A binder for this site on ribonuclease H from Pleurodeles waltl faces a mixed chemical problem. Greasy leucine and methionine side chains share the surface with acidic groups that are costly to strip of water, and with a tyrosine that offers both a flat ring and a polar hydroxyl.

The target sequence is: MDQIAILMKKGAIEVAPRSQRGTGFYSRFFLIRKKTGDWRPILDLCSLNKYLKKQSFRMISLQDVLRLLNRGDFMTSLDLQDAYFHIPIHPNHRKFLRFKVAGIHYQFRVLPFGLRSAPRVFTKVLAPVAAHLRQLGVQVFPYLDDWLIKARTTSKAARDMETCLSLFGALGLTVNYPKSHLDPTKNITFLGAILDTVHAKATASQDRRKKLRDLAARLSKRKSASVRT

The starting design, a 77-residue minibinder, is: QLEILKKWYIRRLKAFKEEYGEEVKELVDILLNKAKKGDFEDESAFDEAEKRYKDKPEIAKRFNFFRNIFRDLRRMQ

The two are predicted to dock like this:
Amino acid sequence: MDQIAILMKKGAIEVAPRSQRGTGFYSRFFLIRKKTGDWRPILDLCSLNKYLKKQSFRMISLQDVLRLLNRGDFMTSLDLQDAYFHIPIHPNHRKFLRFKVAGIHYQFRVLPFGLRSAPRVFTKVLAPVAAHLRQLGVQVFPYLDDWLIKARTTSKAARDMETCLSLFGALGLTVNYPKSHLDPTKNITFLGAILDTVHAKATASQDRRKKLRDLAARLSKRKSASVRT
Amino acid sequence: QLEILKKWYIRRLKAFKEEYGEEVKELVDILLNKAKKGDFEDESAFDEAEKRYKDKPEIAKRFNFFRNIFRDLRRMQ
């Protein structure tokens, strides 16, 4: 109930219209624990996702980043808080994003985590932001909420961070400072790997290896021929 | 968290003062003192910077940036 009140306050969910209760598409709602110890609400969209058409879409990869990093580069990173909640769902489609808690029917007003199309939609919406930063001379590698920035010197890395924070602030995007790395470094974790520009190498983190094993276990239980990872 | 951003803000203010020297020292020292005391309510130094540096866009932009972080710190309290 506390988490429902938080989502309501953020404008992420609304009570479903009384006349429409019991219609539309309902999914399970549950909580998972974040690394910070806080609870994260999850709408389980596995069933709905089966009805969404598959659209090809390419995310930046660790190999793309490594190809473009130079020895001695300084890196910073930004994690965006609740960024999906800035992307509204068309009112006609909210009926597909319903759930029930304690007898009350809710629906999402904004892009929920777990929707099959969400990474593609989010990336497309933020692409102009990344493009604008690049026009300003800021070298960014956006991956959903997680943005890596590189620069040749600590001075430029620090000023580029100021530029990014100014732009995100102007756009109303909230930064998750505990998960961000604001000070320039030659050793940073990004996309589950430790990037080291002193030795020009990347190594998988222990957490990434565990997540890959857990993902593989979940995927081995699925019957979908189109999704293996 | 509040302490992470506050420490970073202070470091960036000190770097700004070092870069521009006496030109910005007075107002930056006021901002540093306010950050040390945890005072993120009084924006008068930023109002003065807006007036003083209206013809110096690089400096004005930097004070506007610090104003935004100042406001973020206020919200986190």
């Amino acid at each position: 109930m506390d988490q429902i009140a938080i989502l309501m306050k953020k404008g992420a969910i609304e009570v479903a219209p009384r006349s429409q209760r019991g219609t539309g598409f309902y999914s399970r709602f549950f909580l998972i624990r974040k690394k910070t110890g806080d609870w994260r609400p999850i709408l389980d969209l596995c069933s709905l996702n089966k009805y969404l058409k598959k659209q090809s879409f390419r995310m930046i990869s660790l190999q793309d980043v490594l190809r473009l990093l130079n020895r001695g580069d300084f890196m910073t990173s930004l994690d965006l808080q609740d960024a999906y909640f800035h992307i509204p769902i068309h009112p006609n489609h909210r009926k597909f994003l319903r759930f029930k808690v304690a007898g009350i029917h809710y629906q999402f007003r904004v892009l929920p985590f777990g929707l099959r199309s969400a990474p593609r939609v989010f990336t497309k919406v933020l692409a102009p932001v990344a493009a604008h930063l690049r026009q300003l001379g800021v070298q960014v590698f956006p991956y959903l909420d997680d943005w890596l920035i590189k620069a040749r010197t600590t001075s430029k890395a620090a000023r580029d961070m100021e530029t990014c924070l100014s732009l995100f602030g102007a756009l109303g995007l909230t930064v998750n400072y505990p998960k961000s790395h604001l000070d320039p470094t030659k050793n940073i974790t990004f996309l589950g790997a430790i990037l080291d520009t002193v030795h020009a190498k990347a190594t998988a983190s222990q957490d990434r290896r565990k997540k890959l094993r857990d993902l593989a276990a979940r995927l081995s239980k699925r019957k979908s021929a189109s999704v293996r990872t | 968290q509040l302490e992470i951003l506050k420490k970073w803000y202070i470091r960036r203010l000190k770097a700004f003062k070092e870069e521009y020297g006496e030109e910005v020292k007075e107002l930056v020292d006021i901002l540093l003192n306010k950050a040390k005391k945890g005072d993120f309510e009084d924006e008068s130094a930023f109002d003065e910077a807006e007036k003083r540096y209206k013809d110096k866009p690089e400096i004005a932009k930097r004070f506007n940036f610090f104003r935004n972080i100042f406001r973020d710190l206020r919200r986190m309290q």

The binder meets the site with its N-terminus and helices 1 and 4. Each mutant is compared with the parent sequence, meaning the best design so far. All structures and outcomes here are computed predictions, with nothing measured in a lab.

## Mutant 1: L5->H

The edit L5->H, in binder helix 1, ranks worse. Leucine rests against the target's Y177, while the histidine mutant cannot be placed reliably on the target. A rigid, polar ring may be a poor substitute for an aliphatic chain here.

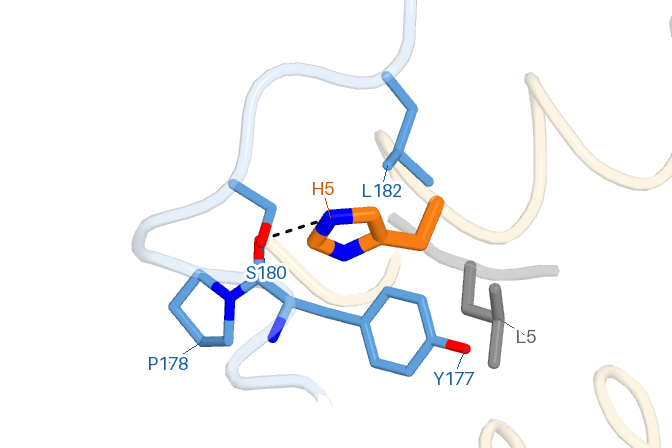
L5->H, with the old side chain in gray, the new one in orange and target residues Y177, P178, S180 and L182 in blue. Throughout, dashed lines are the polar contacts of just the one model drawn; the discussion ignores those that don't recur across predictions.

## Mutant 2: I69->V

In helix 4, I69->V leaves the ranking about the same. Isoleucine only grazes the target's L165 and Y177, and the shorter valine makes no lasting contact, so there is probably little to lose. The parent sequence keeps I69.

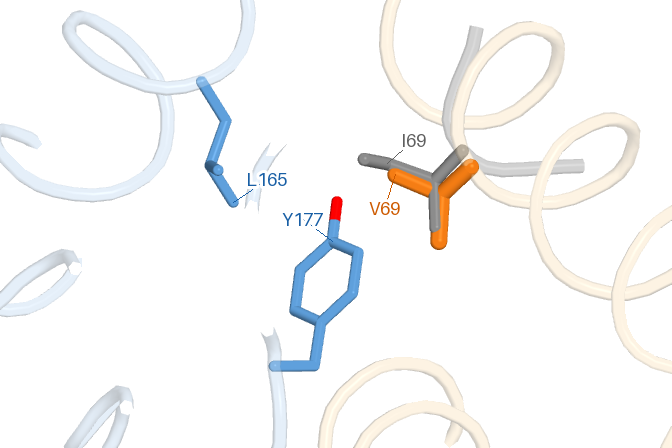
I69->V beside target residues L165 and Y177.

## Mutant 3: R62->Y

With R62->Y, also in helix 4, the design ranks far worse. Arginine forms a salt bridge with E162 on a target helix, and with tyrosine no dependable complex emerges. Losing the positive partner for that carboxylate is the likely cause.

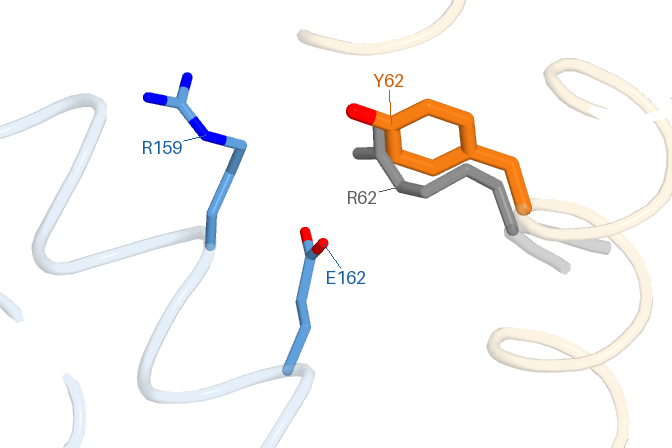
R62->Y with target residues R159 and E162.

## Mutant 4: R62->Q

R62->Q ranks far worse than the parent sequence, and the binder's placement becomes uncertain. Glutamine is flexible and can donate hydrogen bonds, but it is shorter than arginine and neutral. Polarity alone apparently cannot replace the salt bridge to the target's E162.

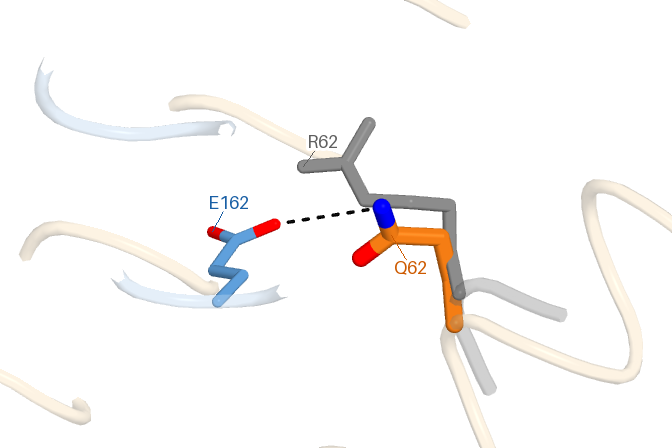
R62->Q next to the target's E162.

## Mutant 5: R12->Y

In helix 1, R12->Y ranks far worse. The binder's R12 also forms a salt bridge with target E162, and the tyrosine mutant has no clear docking arrangement. This suggests that the glutamate anchors both binder helices through their arginines.

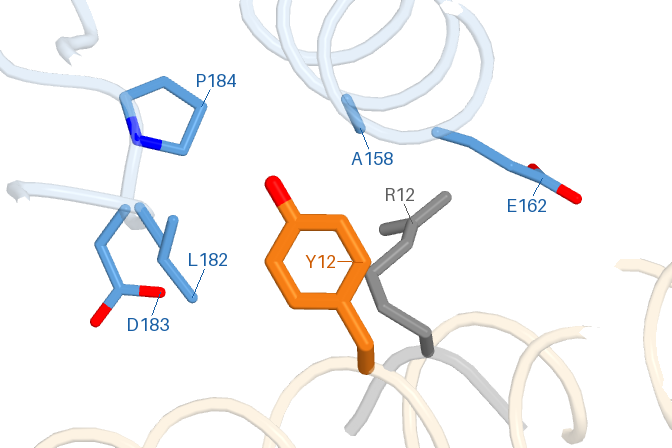
R12->Y among target residues A158, E162, L182, D183 and P184.

## Mutant 6: L5->A

Trimming the side chain with L5->A gives a mutant that ranks worse. Its position on the target is unresolved, but alanine's methyl group is probably too short to reproduce leucine's contact with target Y177.

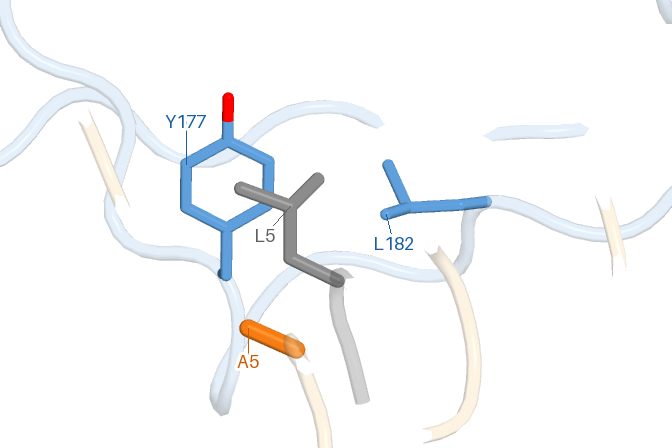
L5->A near target residues Y177 and L182.

## Mutant 7: R11->H

The helix 1 edit R11->H ranks far worse. Arginine makes a salt bridge with D183 in a target loop, whereas histidine yields no trustworthy complex. Being shorter and mostly uncharged at neutral pH, histidine is unlikely to sustain that pairing.

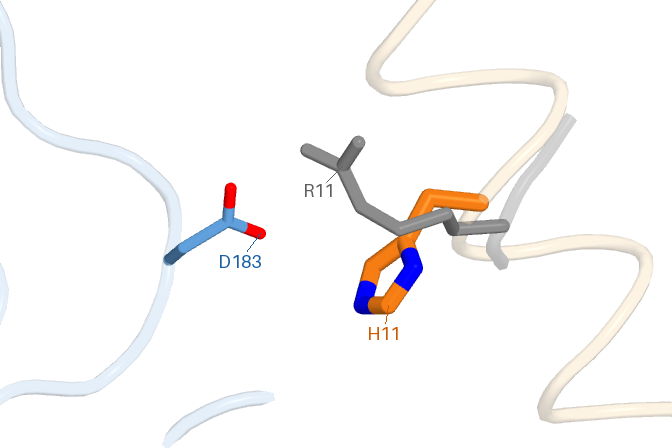
R11->H and the target's D183.

## Mutant 8: I69->R

With I69->R, the design ranks better. Where isoleucine only skims the surface, arginine lies against the target's L165 and hydrogen bonds to its Y177, although the binder's W8 loses contact with target M161. The gain plausibly comes from reach, since arginine carries a polar tip on a long hydrocarbon stem. R69 joins the parent sequence.

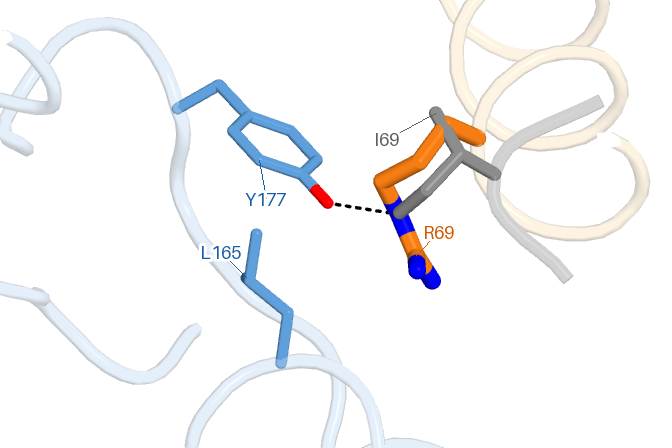
I69->R beside target residues L165 and Y177.

## Mutant 9: Q1->W

At the binder's N-terminal loop, Q1->W ranks worse. Glutamine sits against the target's P178. Aromatic rings often pair well with proline, yet this mutant has no reliable placement, perhaps because the spot suits a slimmer, more polar residue.

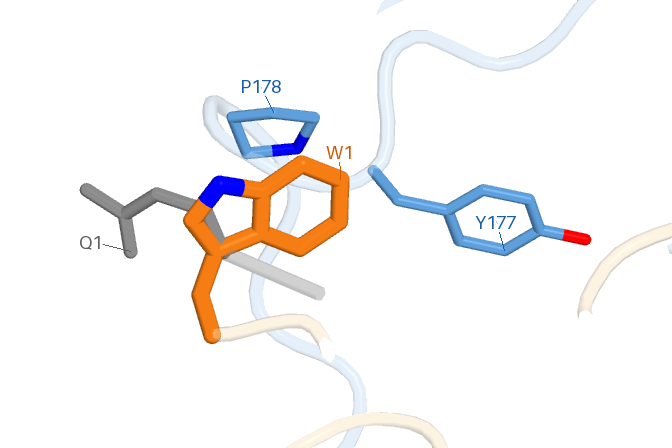
Q1->W with target residues Y177 and P178.

## Mutant 10: L5->W

Enlarging the side chain with L5->W ranks worse. Leucine's contact with target Y177 gives way to an uncertain complex. Taken with histidine and alanine, this hints that the position needs some length but accommodates rigid rings poorly.

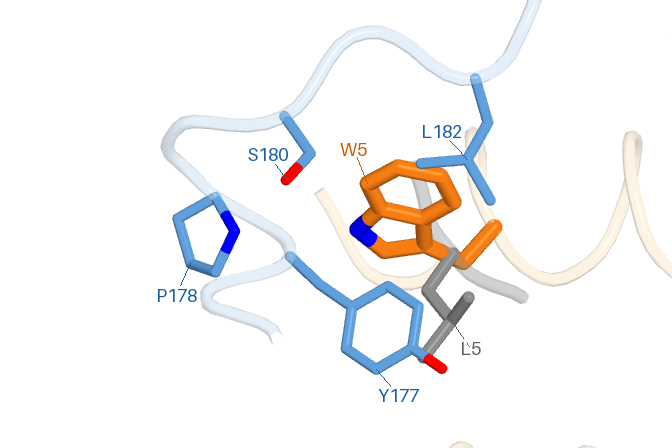
L5->W among target residues Y177, P178, S180 and L182.

## Mutant 11: L5->K

L5->K ranks about level with the parent sequence. Lysine preserves the packing against target Y177 and adds a hydrogen bond to it, while the binder's Q1 gains hydrogen bonds to the target's Q81 and the backbone of V175 and Y177.

In binder helix 4, however, F65 and R69 lose their packing against target L165, and R69 loses its hydrogen bond to Y177. The gains and losses may cancel, and L5 stays.

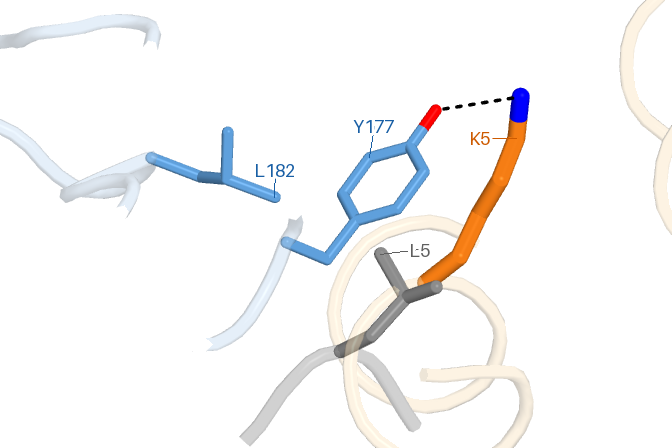
L5->K near target residues Y177 and L182.

## Mutant 12: D72->W

In helix 4, D72->W ranks far worse. In the parent sequence, aspartate both touches the target's Y177 and hydrogen bonds to it. The mutant cannot be docked with confidence, possibly because tryptophan is bulky and has no side-chain oxygen to accept that bond.

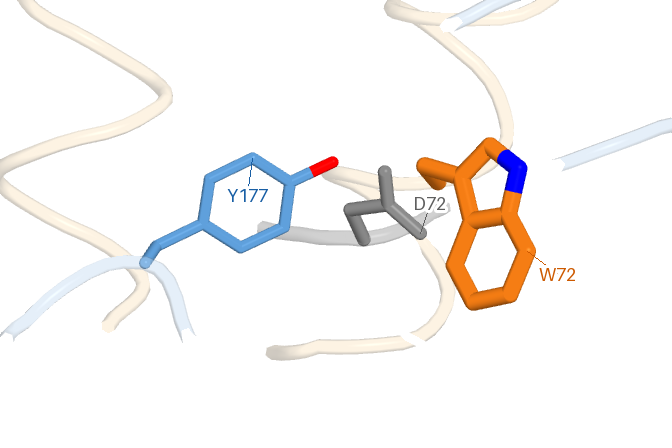
D72->W next to the target's Y177.

## Mutant 13: D72->E

Lengthening the acid by a carbon, D72->E, ranks better. Glutamate keeps both the hydrogen bond and the packing with target Y177, so its own contacts do not explain the gain.

Elsewhere, the binder's Q1 now rests against Y177 and hydrogen bonds to the target backbone at V175 and Y177. Meanwhile, binder F65 loses contact with target L165, and binder R69 gives up its hydrogen bond to Y177. The longer side chain may let the binder settle differently. E72 is carried forward.

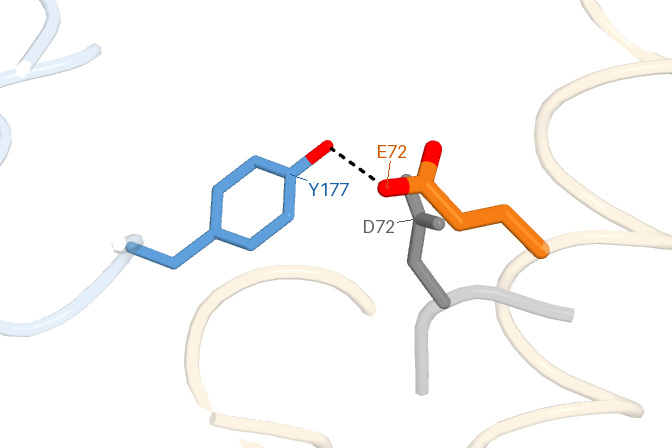
D72->E next to the target's Y177.

## Mutant 14: W8->Y

The helix 1 edit W8->Y ranks better. In the current parent sequence, tryptophan lies against the target's M161, E162, L165 and L182. Tyrosine keeps the hydrophobic partners and drops E162, while the binder's F65 regains contact with target L165. The smaller ring may fit this greasy patch with less crowding. Y8 enters the parent sequence.

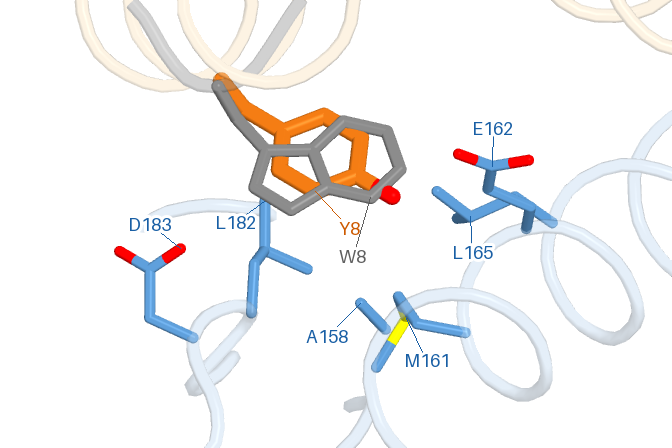
W8->Y among target residues A158, M161, E162, L165, L182 and D183.

## Mutant 15: F65->R

With F65->R in helix 4, the mutant ranks far worse. Phenylalanine presses against the target's E162 and L165, and arginine leaves the complex ill defined. Despite the nearby acid, another positive charge apparently cannot make up for the ring's nonpolar surface, perhaps because binder R12 and R62 already pair with E162.

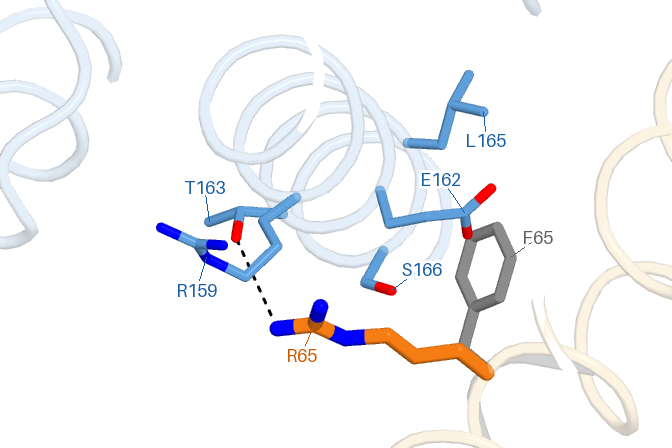
F65->R with target residues R159, E162, T163, L165 and S166.

## Mutant 16: E72->M

E72->M ranks far worse. Glutamate packs and hydrogen bonds with target Y177, while the methionine mutant finds no convincing placement. Methionine has similar length and flexibility, so the carboxylate is probably what is missed. The parent sequence keeps E72.

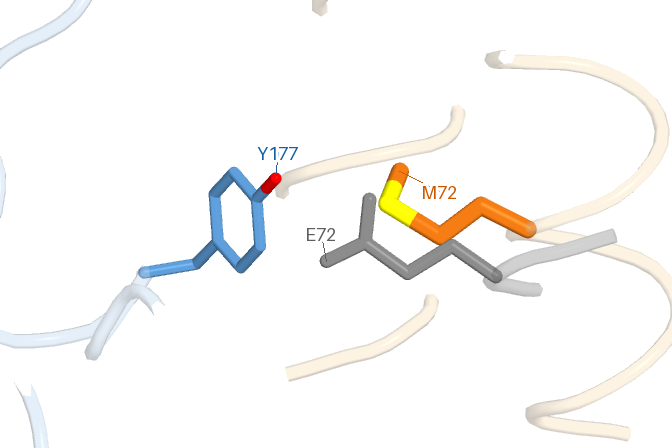
E72->M next to the target's Y177.

## What this target wants

The best design overall is mutant 14, which carries W8->Y + I69->R + D72->E. It ranks far better than the starting design, and its interface is predicted with confidence.

Its sequence is: QLEILKKYYIRRLKAFKEEYGEEVKELVDILLNKAKKGDFEDESAFDEAEKRYKDKPEIAKRFNFFRNRFRELRRMQ

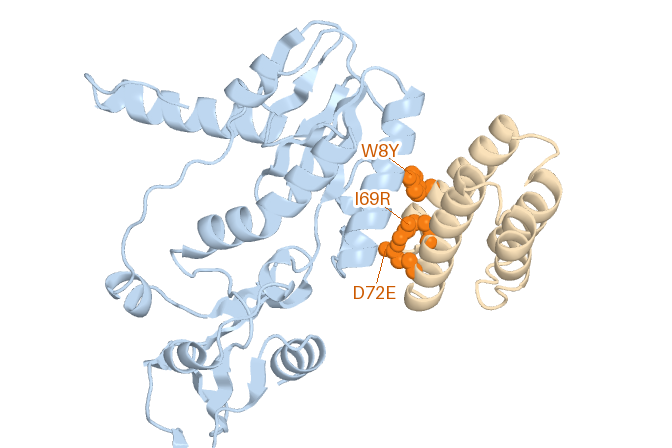
The whole final complex, with the target in pale blue, the binder in pale orange and the side chains changed by W8->Y + I69->R + D72->E as orange spheres.

The predictions favor long, positive side chains opposite the target's acids: binder R12 and R62 at E162, and binder R11 at D183. Every replacement tried at these positions ranks far worse, even though R62 sits close to the like charge of target R159.

Over the hydrophobic patch of target M161, L165 and L182, they favor aromatic rings, with tyrosine ahead of tryptophan at binder position 8 and phenylalanine far ahead of arginine at 65. At position 69, arginine seems to supply the reach needed to meet L165.

Around target Y177, the favored arrangement combines hydrogen bonding with packing. Binder position 72 does best with an acid, preferably glutamate. Position 5 suits an aliphatic stretch, as in leucine or lysine, and position 1 prefers glutamine to tryptophan. The binder's I4 and M76 also touch Y177 in the final model, but neither is tested.

For predicted binding, the edits to avoid are those that remove a salt-bridging arginine, trade the ring at 65 for a positive charge, take the carboxylate from 72, or put a ring or a very short side chain at 5.